Scientist: How does a small helical binder hold a surface that mixes exposed aromatic and aliphatic side chains with many acidic ones? It has to cover the greasy patches without stranding charges away from water. The target is a DUF6924 domain-containing protein from Streptomycetaceae.

Target sequence: MMVALSGLSERNAFSALIIRTDFTDEAAWREMTAELERSSHYDGDPAESYDVVDAPELDGADTDAILAAISAHEELWDQLPVVFVADSTTMRADHHALLAVTTMTREDFDDDEEDDEYEAMVEFGREFRTLPREVHSIHANLELANMDFQDFSSRAHEDSDGVFRSFSSTAG

Starting minibinder: GAAEVMARFRERAEKFLGRPPTPEQEQILSRLAGKVLRLKKRNPELTEEDIDALIDRKFEQIDKNPELVELFRRALRAR

Computed backbone of the complex, before any changes:
Amino acid sequence: MMVALSGLSERNAFSALIIRTDFTDEAAWREMTAELERSSHYDGDPAESYDVVDAPELDGADTDAILAAISAHEELWDQLPVVFVADSTTMRADHHALLAVTTMTREDFDDDEEDDEYEAMVEFGREFRTLPREVHSIHANLELANMDFQDFSSRAHEDSDGVFRSFSSTAG
Amino acid sequence: GAAEVMARFRERAEKFLGRPPTPEQEQILSRLAGKVLRLKKRNPELTEEDIDALIDRKFEQIDKNPELVELFRRALRAR
Repeated sequence: MMVALSGLSERNAFSALIIRTDFTDEAAWREMTAELERSSHYDGDPAESYDVVDAPELDGADTDAILAAISAHEELWDQLPVVFVADSTTMRADHHALLAVTTMTREDFDDDEEDDEYEAMVEFGREFRTLPREVHSIHANLELANMDFQDFSSRAHEDSDGVFRSFSSTAG
Repeated sequence: GAAEVMARFRERAEKFLGRPPTPEQEQILSRLAGKVLRLKKRNPELTEEDIDALIDRKFEQIDKNPELVELFRRALRAR
């Protein structure tokens, strides 16, 4: 079934997008969003660190359906390097880690074939789990192109639970 | 082409920074230029004016947020 994302007009490109796909545990959802809200401060700029799609018709939507909806959306096409999915794993896990999914495809990189950028980006997969408190930083760094998707996914790959928590060297 | 988009990013970045970009910042600008070129590929109707507006908007959004300003000025890549 094809899903569509309505609304989301006039977004700040540096606001993360979070899509809920599990509606079976409202308490877990509130715990995750509370953690997200505690971490979403920007000095001098109130509030718009993220947008949430909390639409029950998305219950059980898989990653491919979400990516297709984003690709078809008239106003998201230029604003998302990544999307964050709050799925059943997010609700059930104590850490409430969201699934971060790159929105970029191989077709987006055909003009740069000598650099092999796409292959590098997906070296550790097209998705990784991340703590809610890291969502804003991941989105901002990817949107600014300060960091690449594989900087985060490789770190998550090293974690025993497969979750991005921070760069392991707190000194560096 | 790519050189022209990069020149526009470099011009805005230099104005934003008050100095020429560092090599690390040049890499960021190159990646941002690449994003714009991929966007044009998906949306061939975008004009040069549209592209200028997109670049300007990005720097305006960075300037509004001190944490983003710091990220751009530091231009550090995790290794």

Colleague: The structures and outcomes here are all computed, with no experiment behind them. Each round makes replacements in the baseline, the best binder so far.

Scientist: Would swapping the starting design for L39V+L68P+F72I+L76A improve our hit?

Colleague: No, a predicted setback, with no reliable pose. Before the change, binder L39 lies against target W77 and D78, L68 against target F14, and F72 against target L144. Smaller side chains may cover these poorly, and proline may distort helix 4, but the effects aren't separated.

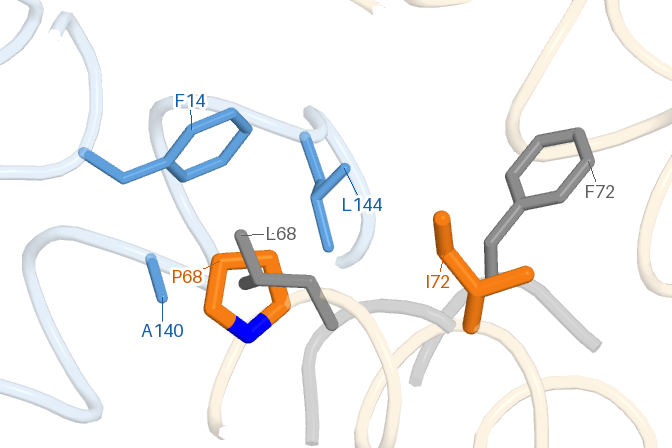
L68P and F72I near target F14, A140 and L144, with old side chains gray, new ones orange and target residues blue. These views use one predicted model apiece and draw its polar contacts as dashes; a bond that most other predictions lack is treated as absent in the text.

Scientist: Is I28F+N43S+N65A+L76I likely to strengthen binding?

Colleague: No, predicted binding is far weaker, and the binder's placement becomes uncertain. Phenylalanine might crowd target A145 and N146, where binder I28 sits, while trimming the two loop asparagines could cost their contacts with target W77 and Y42.

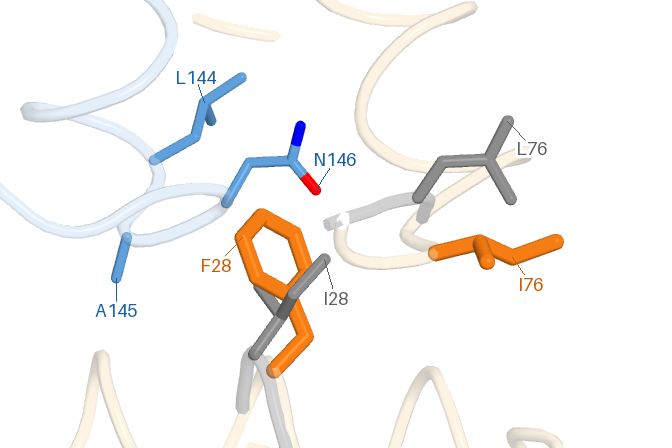
I28F and L76I beside target L144, A145 and N146.

Scientist: Should I prioritize K64A+L68M?

Colleague: Yes, predicted binding rises, and this becomes the baseline. In helix 4, methionine keeps leucine's contact with target F14 and also reaches A140, although binder K58 and Q61 leave that ring. A longer, flexible hydrophobe plausibly fits better. Binder position 64 makes no lasting contact either way, but could contribute indirectly.

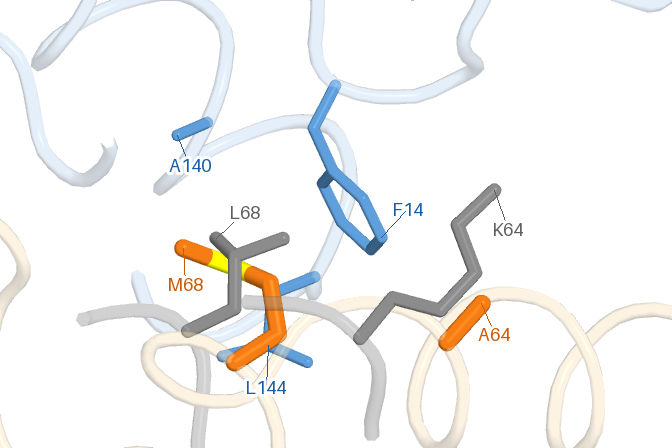
L68M and K64A, with target F14, A140 and L144.

Scientist: Does K35R bind less well than that baseline in the predictions?

Colleague: No, it is predicted to bind better and is carried forward. This helix 2 arginine preserves lysine's hydrogen bonds to the target backbone at L142 and E143 and adds packing against A145. Its broad guanidinium group probably suits doing both at once.

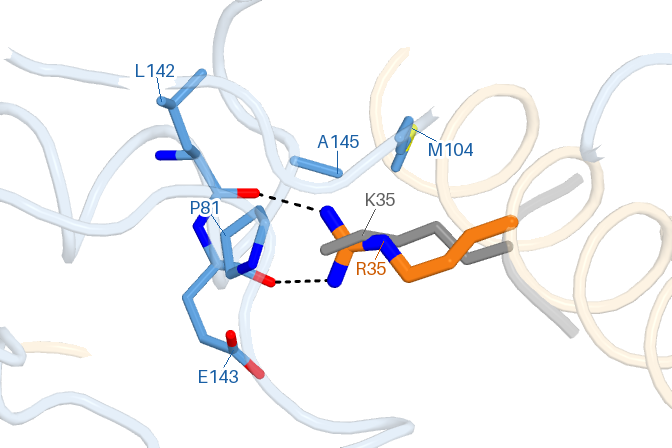
K35R beside target L142, E143 and A145.

Scientist: Does R79L impair binding?

Colleague: No, predicted binding is intact, and the baseline stays. The binder's terminal arginine only grazes target F167 and S168, and leucine finds no regular partner, so there seems little to lose.

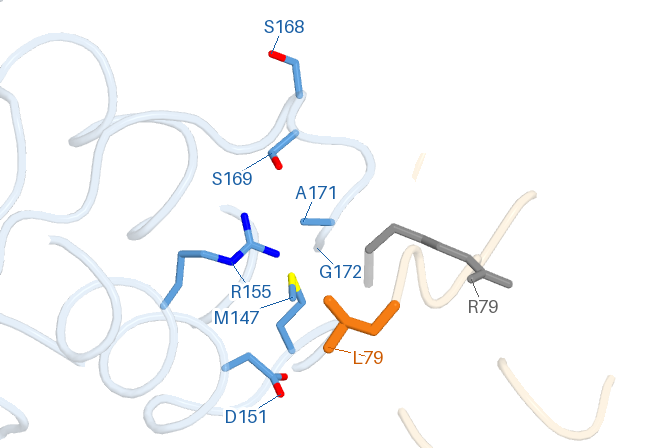
R79L with nearby target residues, including M147, D151 and S168.

Scientist: Would moving to M6L+Q27P+L54I+R74N improve our hit?

Colleague: Yes, a predicted improvement, and all four join the baseline. They fall one in each helix, and none of the new residues steadily touches the target; the old L54 only brushes target D78. Elsewhere, binder N65 gains a hydrogen bond to target N12, and binder R77 and A78 meet target M147 and S137, while binder K41 loses its bonds to the target backbone. The benefit looks indirect, and its source is unresolved.

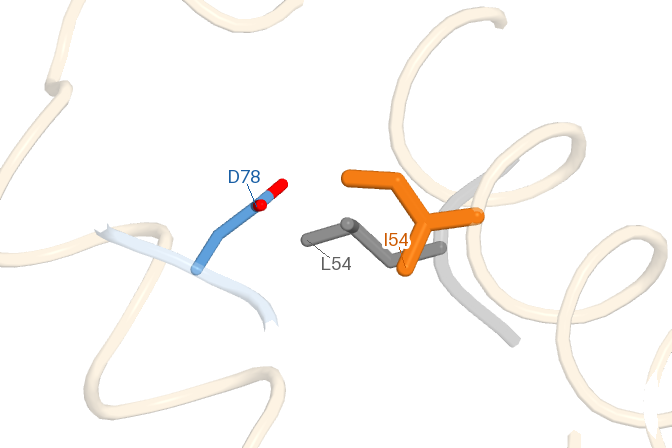
L54I beside target D78.

Scientist: Is R35K+R38D+L76V+A78R likely to tighten binding?

Colleague: No, it is expected to weaken it greatly, and no dependable pose emerges. Binder R38 rests on target D108 and F109, so aspartate there probably meets repulsion. The variant also undoes the favorable K35R and adds bulk where binder A78 fits against target S137.

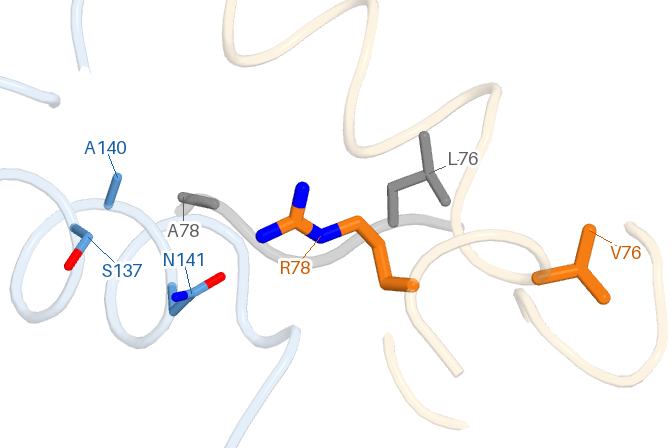
A78R and L76V laid onto the earlier design's pose, near target S137, A140 and N141.

Scientist: Does R77E deserve priority?

Colleague: No, computed binding falls sharply. Arginine in the binder's tail lies against target M147, whereas glutamate holds no stable contact, and binder N65 also loses target N12 and F14. A shorter, negative side chain probably both gives up packing and is repelled by this acidic target.

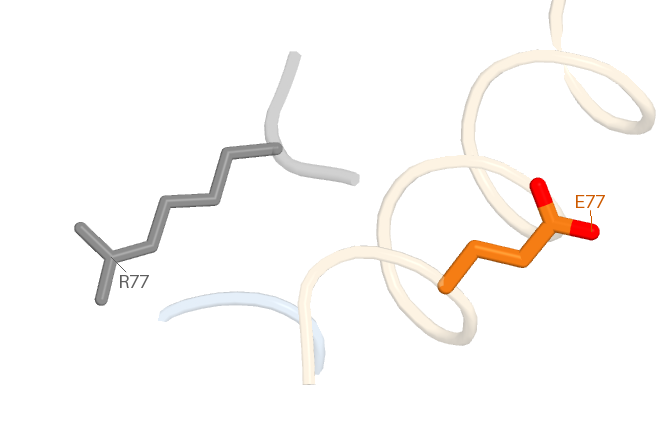
R77E, with the old binder laid onto the new pose and no target residue close enough to draw.

Scientist: Does R38L+K41T+R42P+R79I bind less well than the baseline?

Colleague: Yes, far less well by prediction, with no trustworthy pose. In the baseline, binder K41 and R42 form salt bridges with target D110 and D108, and binder R38 also touches the latter. Stripping these charges probably spoils the match to the acidic patch, and proline may disturb the end of helix 2.

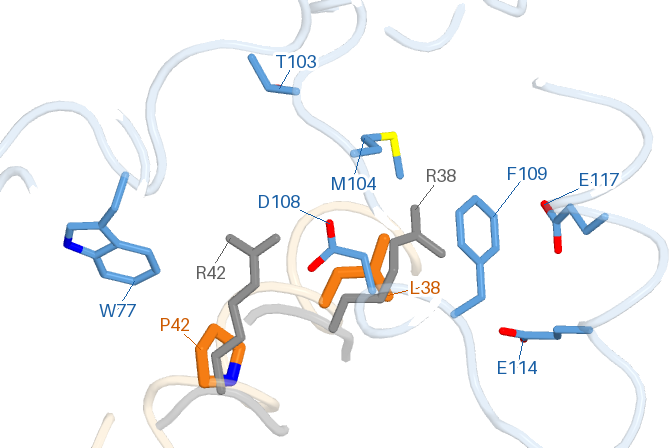
R38L and R42P near target W77, D108 and F109.

Scientist: Does I28S+R79H harm binding?

Colleague: No, modelled binding is about equal, so the baseline stands. Binder I28 packs against target A145 and N146; serine instead hydrogen-bonds to the former's backbone and to the latter. Polar bonds apparently compensate for lost packing. The terminal histidine only skims target S137.

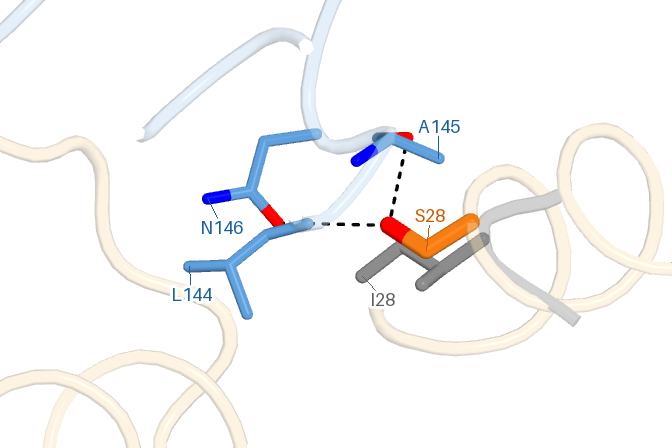
I28S beside target L144, A145 and N146.

Scientist: Would R79L be an improvement on the current baseline?

Colleague: No, it's predicted to be a lateral change and isn't kept. Arginine brushes target H41 and S137, and leucine only S137, again suggesting that the terminal side chain matters little.

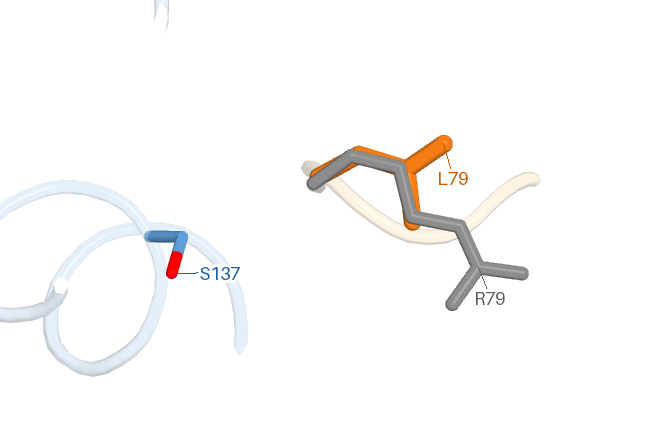
R79L near target S137.

Scientist: Is R35M+L71V+L76R+R79K likely to strengthen binding?

Colleague: No, predicted binding drops steeply. Methionine cannot reproduce binder R35's salt bridge and hydrogen bond with target E143, a plausible cause. The pose shifts, and binder I28, R31 and L32 lose interactions with target A145. Binder V71 touches more target residues than leucine does, without rescuing the variant.

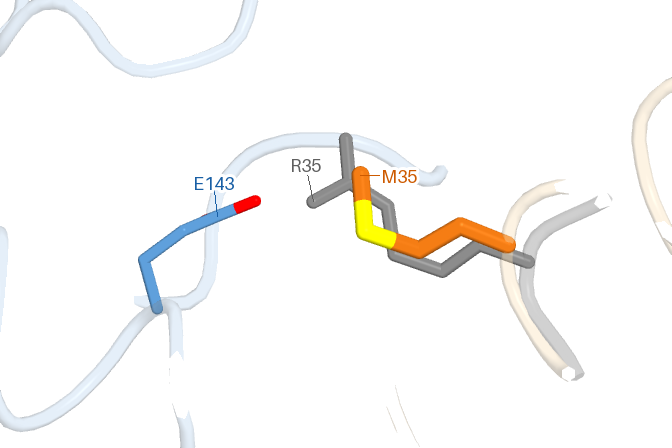
R35M near target E143, with the old binder laid onto the new pose.

Scientist: Should E67R+L76F be high on my list to make?

Colleague: No, expected binding is much lower. Binder R67 gains a salt bridge with target E48 but gives up glutamate's hydrogen bond to target H136. Binder position 76 loses its backbone bond to target N146, and in the shifted pose binder I28 leaves target A145 and N146. The new charge pair apparently cannot repay those losses.

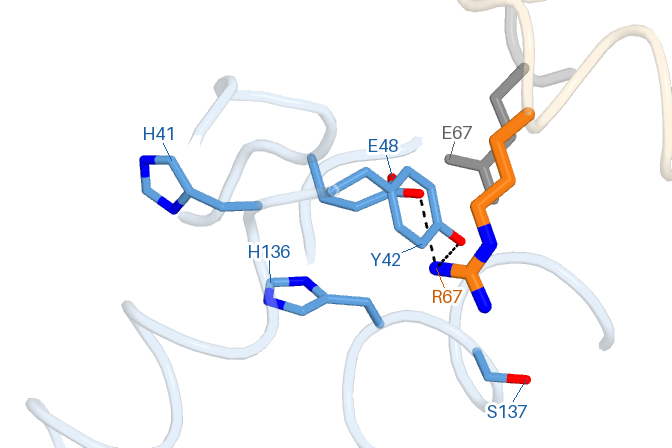
E67R among target Y42, E48 and H136.

Scientist: Does R35K+N65A bind less well than the baseline?

Colleague: Yes, much less well in the predictions. Lysine still bonds to the target backbone but lacks arginine's salt bridge with target E143. Alanine loses asparagine's hydrogen bond to target N12 and scarcely reaches F14. Either loss could matter.

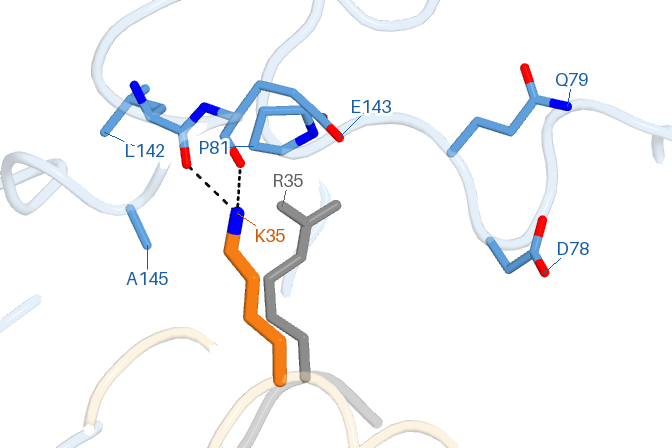
R35K near target D78, L142, E143 and A145.

Scientist: Does Q61R+A78S impair binding?

Colleague: Yes, predicted binding is badly impaired. In helix 3, arginine extends glutamine's contact with target A13 to F14, Q79 and a salt bridge with E143. However, serine loses alanine's packing on target S137 and backbone bond to N141, while binder N65 loses its bond to target N12 and binder R77 leaves target M147. Those losses may outweigh the gains.

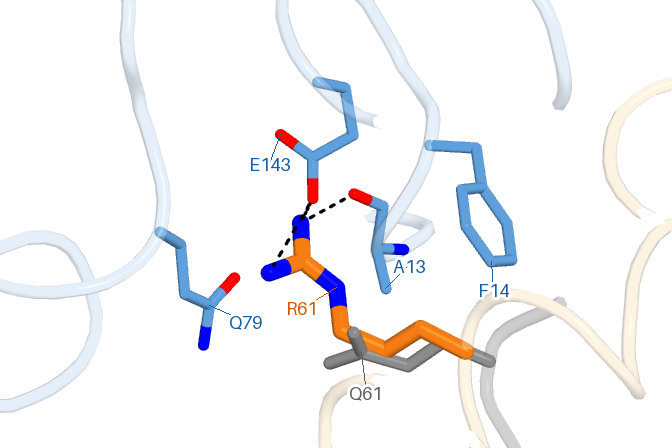
Q61R beside target A13, F14, Q79 and E143.

Scientist: Would switching to R42Q+E67K+M68Q+F72Y improve our hit?

Colleague: No, a large predicted setback, without a convincing pose. Glutamine puts a polar amide where binder M68 covers target F14 and A140, probably a poor match. Binder R42's salt bridge to target D108 is no longer possible, and the charge is reversed where binder E67 bonds to target H136.

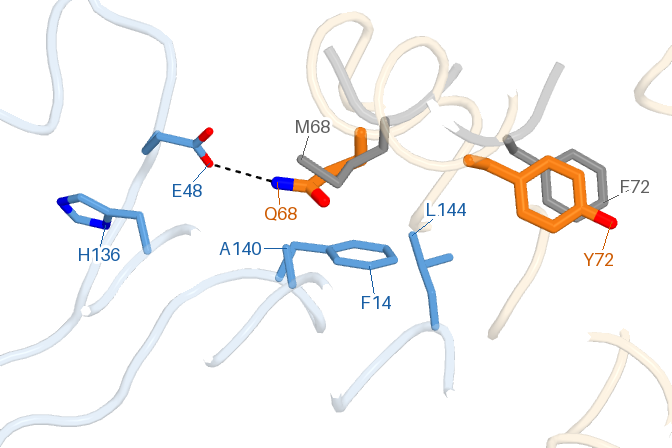
M68Q and F72Y near target F14, A140 and L144.

Scientist: Is I28V+R31H+L32E+K41R likely to bind more strongly?

Colleague: No, it is predicted to bind far more weakly. Histidine loses binder R31's salt bridge to target D148 and its hydrogen bond to target A145's backbone. Glutamate abandons binder L32's packing on that alanine and sits near target E143, where repulsion is plausible. Binder R41, though still positive, misses lysine's bridge to target D110.

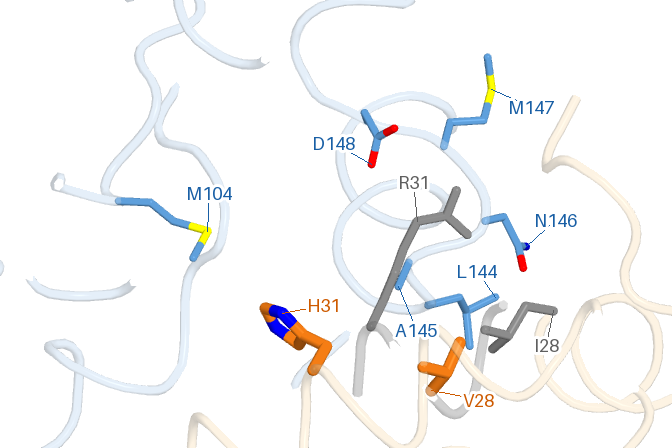
R31H and I28V near target M104, A145, N146 and D148.

Scientist: Should I prioritize R31F+N43F+L71I+F72W?

Colleague: No, computed binding falls a long way, and the pose is unresolved. Phenylalanine cannot supply binder R31's polar bonds. Larger rings might also crowd target W77 and L144, beside binder positions 43 and 72, though no contacts are available to confirm that.

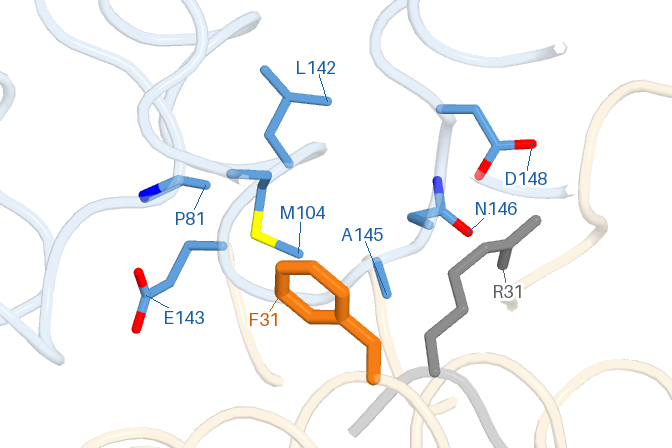
R31F near target M104, A145 and D148.

Scientist: Which design comes out best overall?

Colleague: The one carrying M6L+Q27P+K35R+L54I+K64A+L68M+R74N. It is predicted to bind far better than the start, with a confidently modelled interface.

Final sequence: GAAEVLARFRERAEKFLGRPPTPEQEPILSRLAGRVLRLKKRNPELTEEDIDAIIDRKFEQIDANPEMVELFRNALRAR

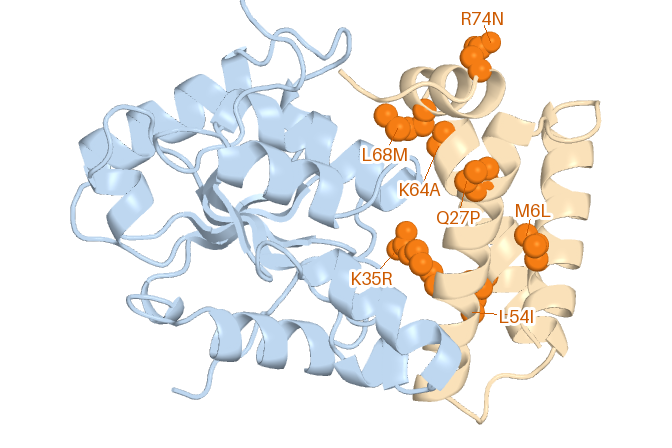
The whole final complex, with the target pale blue, the binder pale orange and side chains that differ from the start as orange spheres.

Scientist: So what does this target want from a binder?

Colleague: The predictions favor a positive face on helix 2, with binder R31, R35, K41 and R42 pairing with target D148, E143, D110 and D108 respectively, and binder R38 alongside. They also favor hydrophobic cover: binder I62, M68 and L71 over target F14 and L144, binder L32 on target A145, and binder L39 on target W77. Binder N65, E67 and the backbone at 76 and 78 add hydrogen bonds.

Single replacements support arginine over lysine at binder position 35 and over glutamate at 77; the other preferences are inferred from contacts and grouped changes. Position 79 is tolerant, and 28 appears to accept serine. The predictions argue against acids facing the acidic patches, polar residues in the hydrophobic cover, and new salt bridges that come at the expense of the tail's contacts.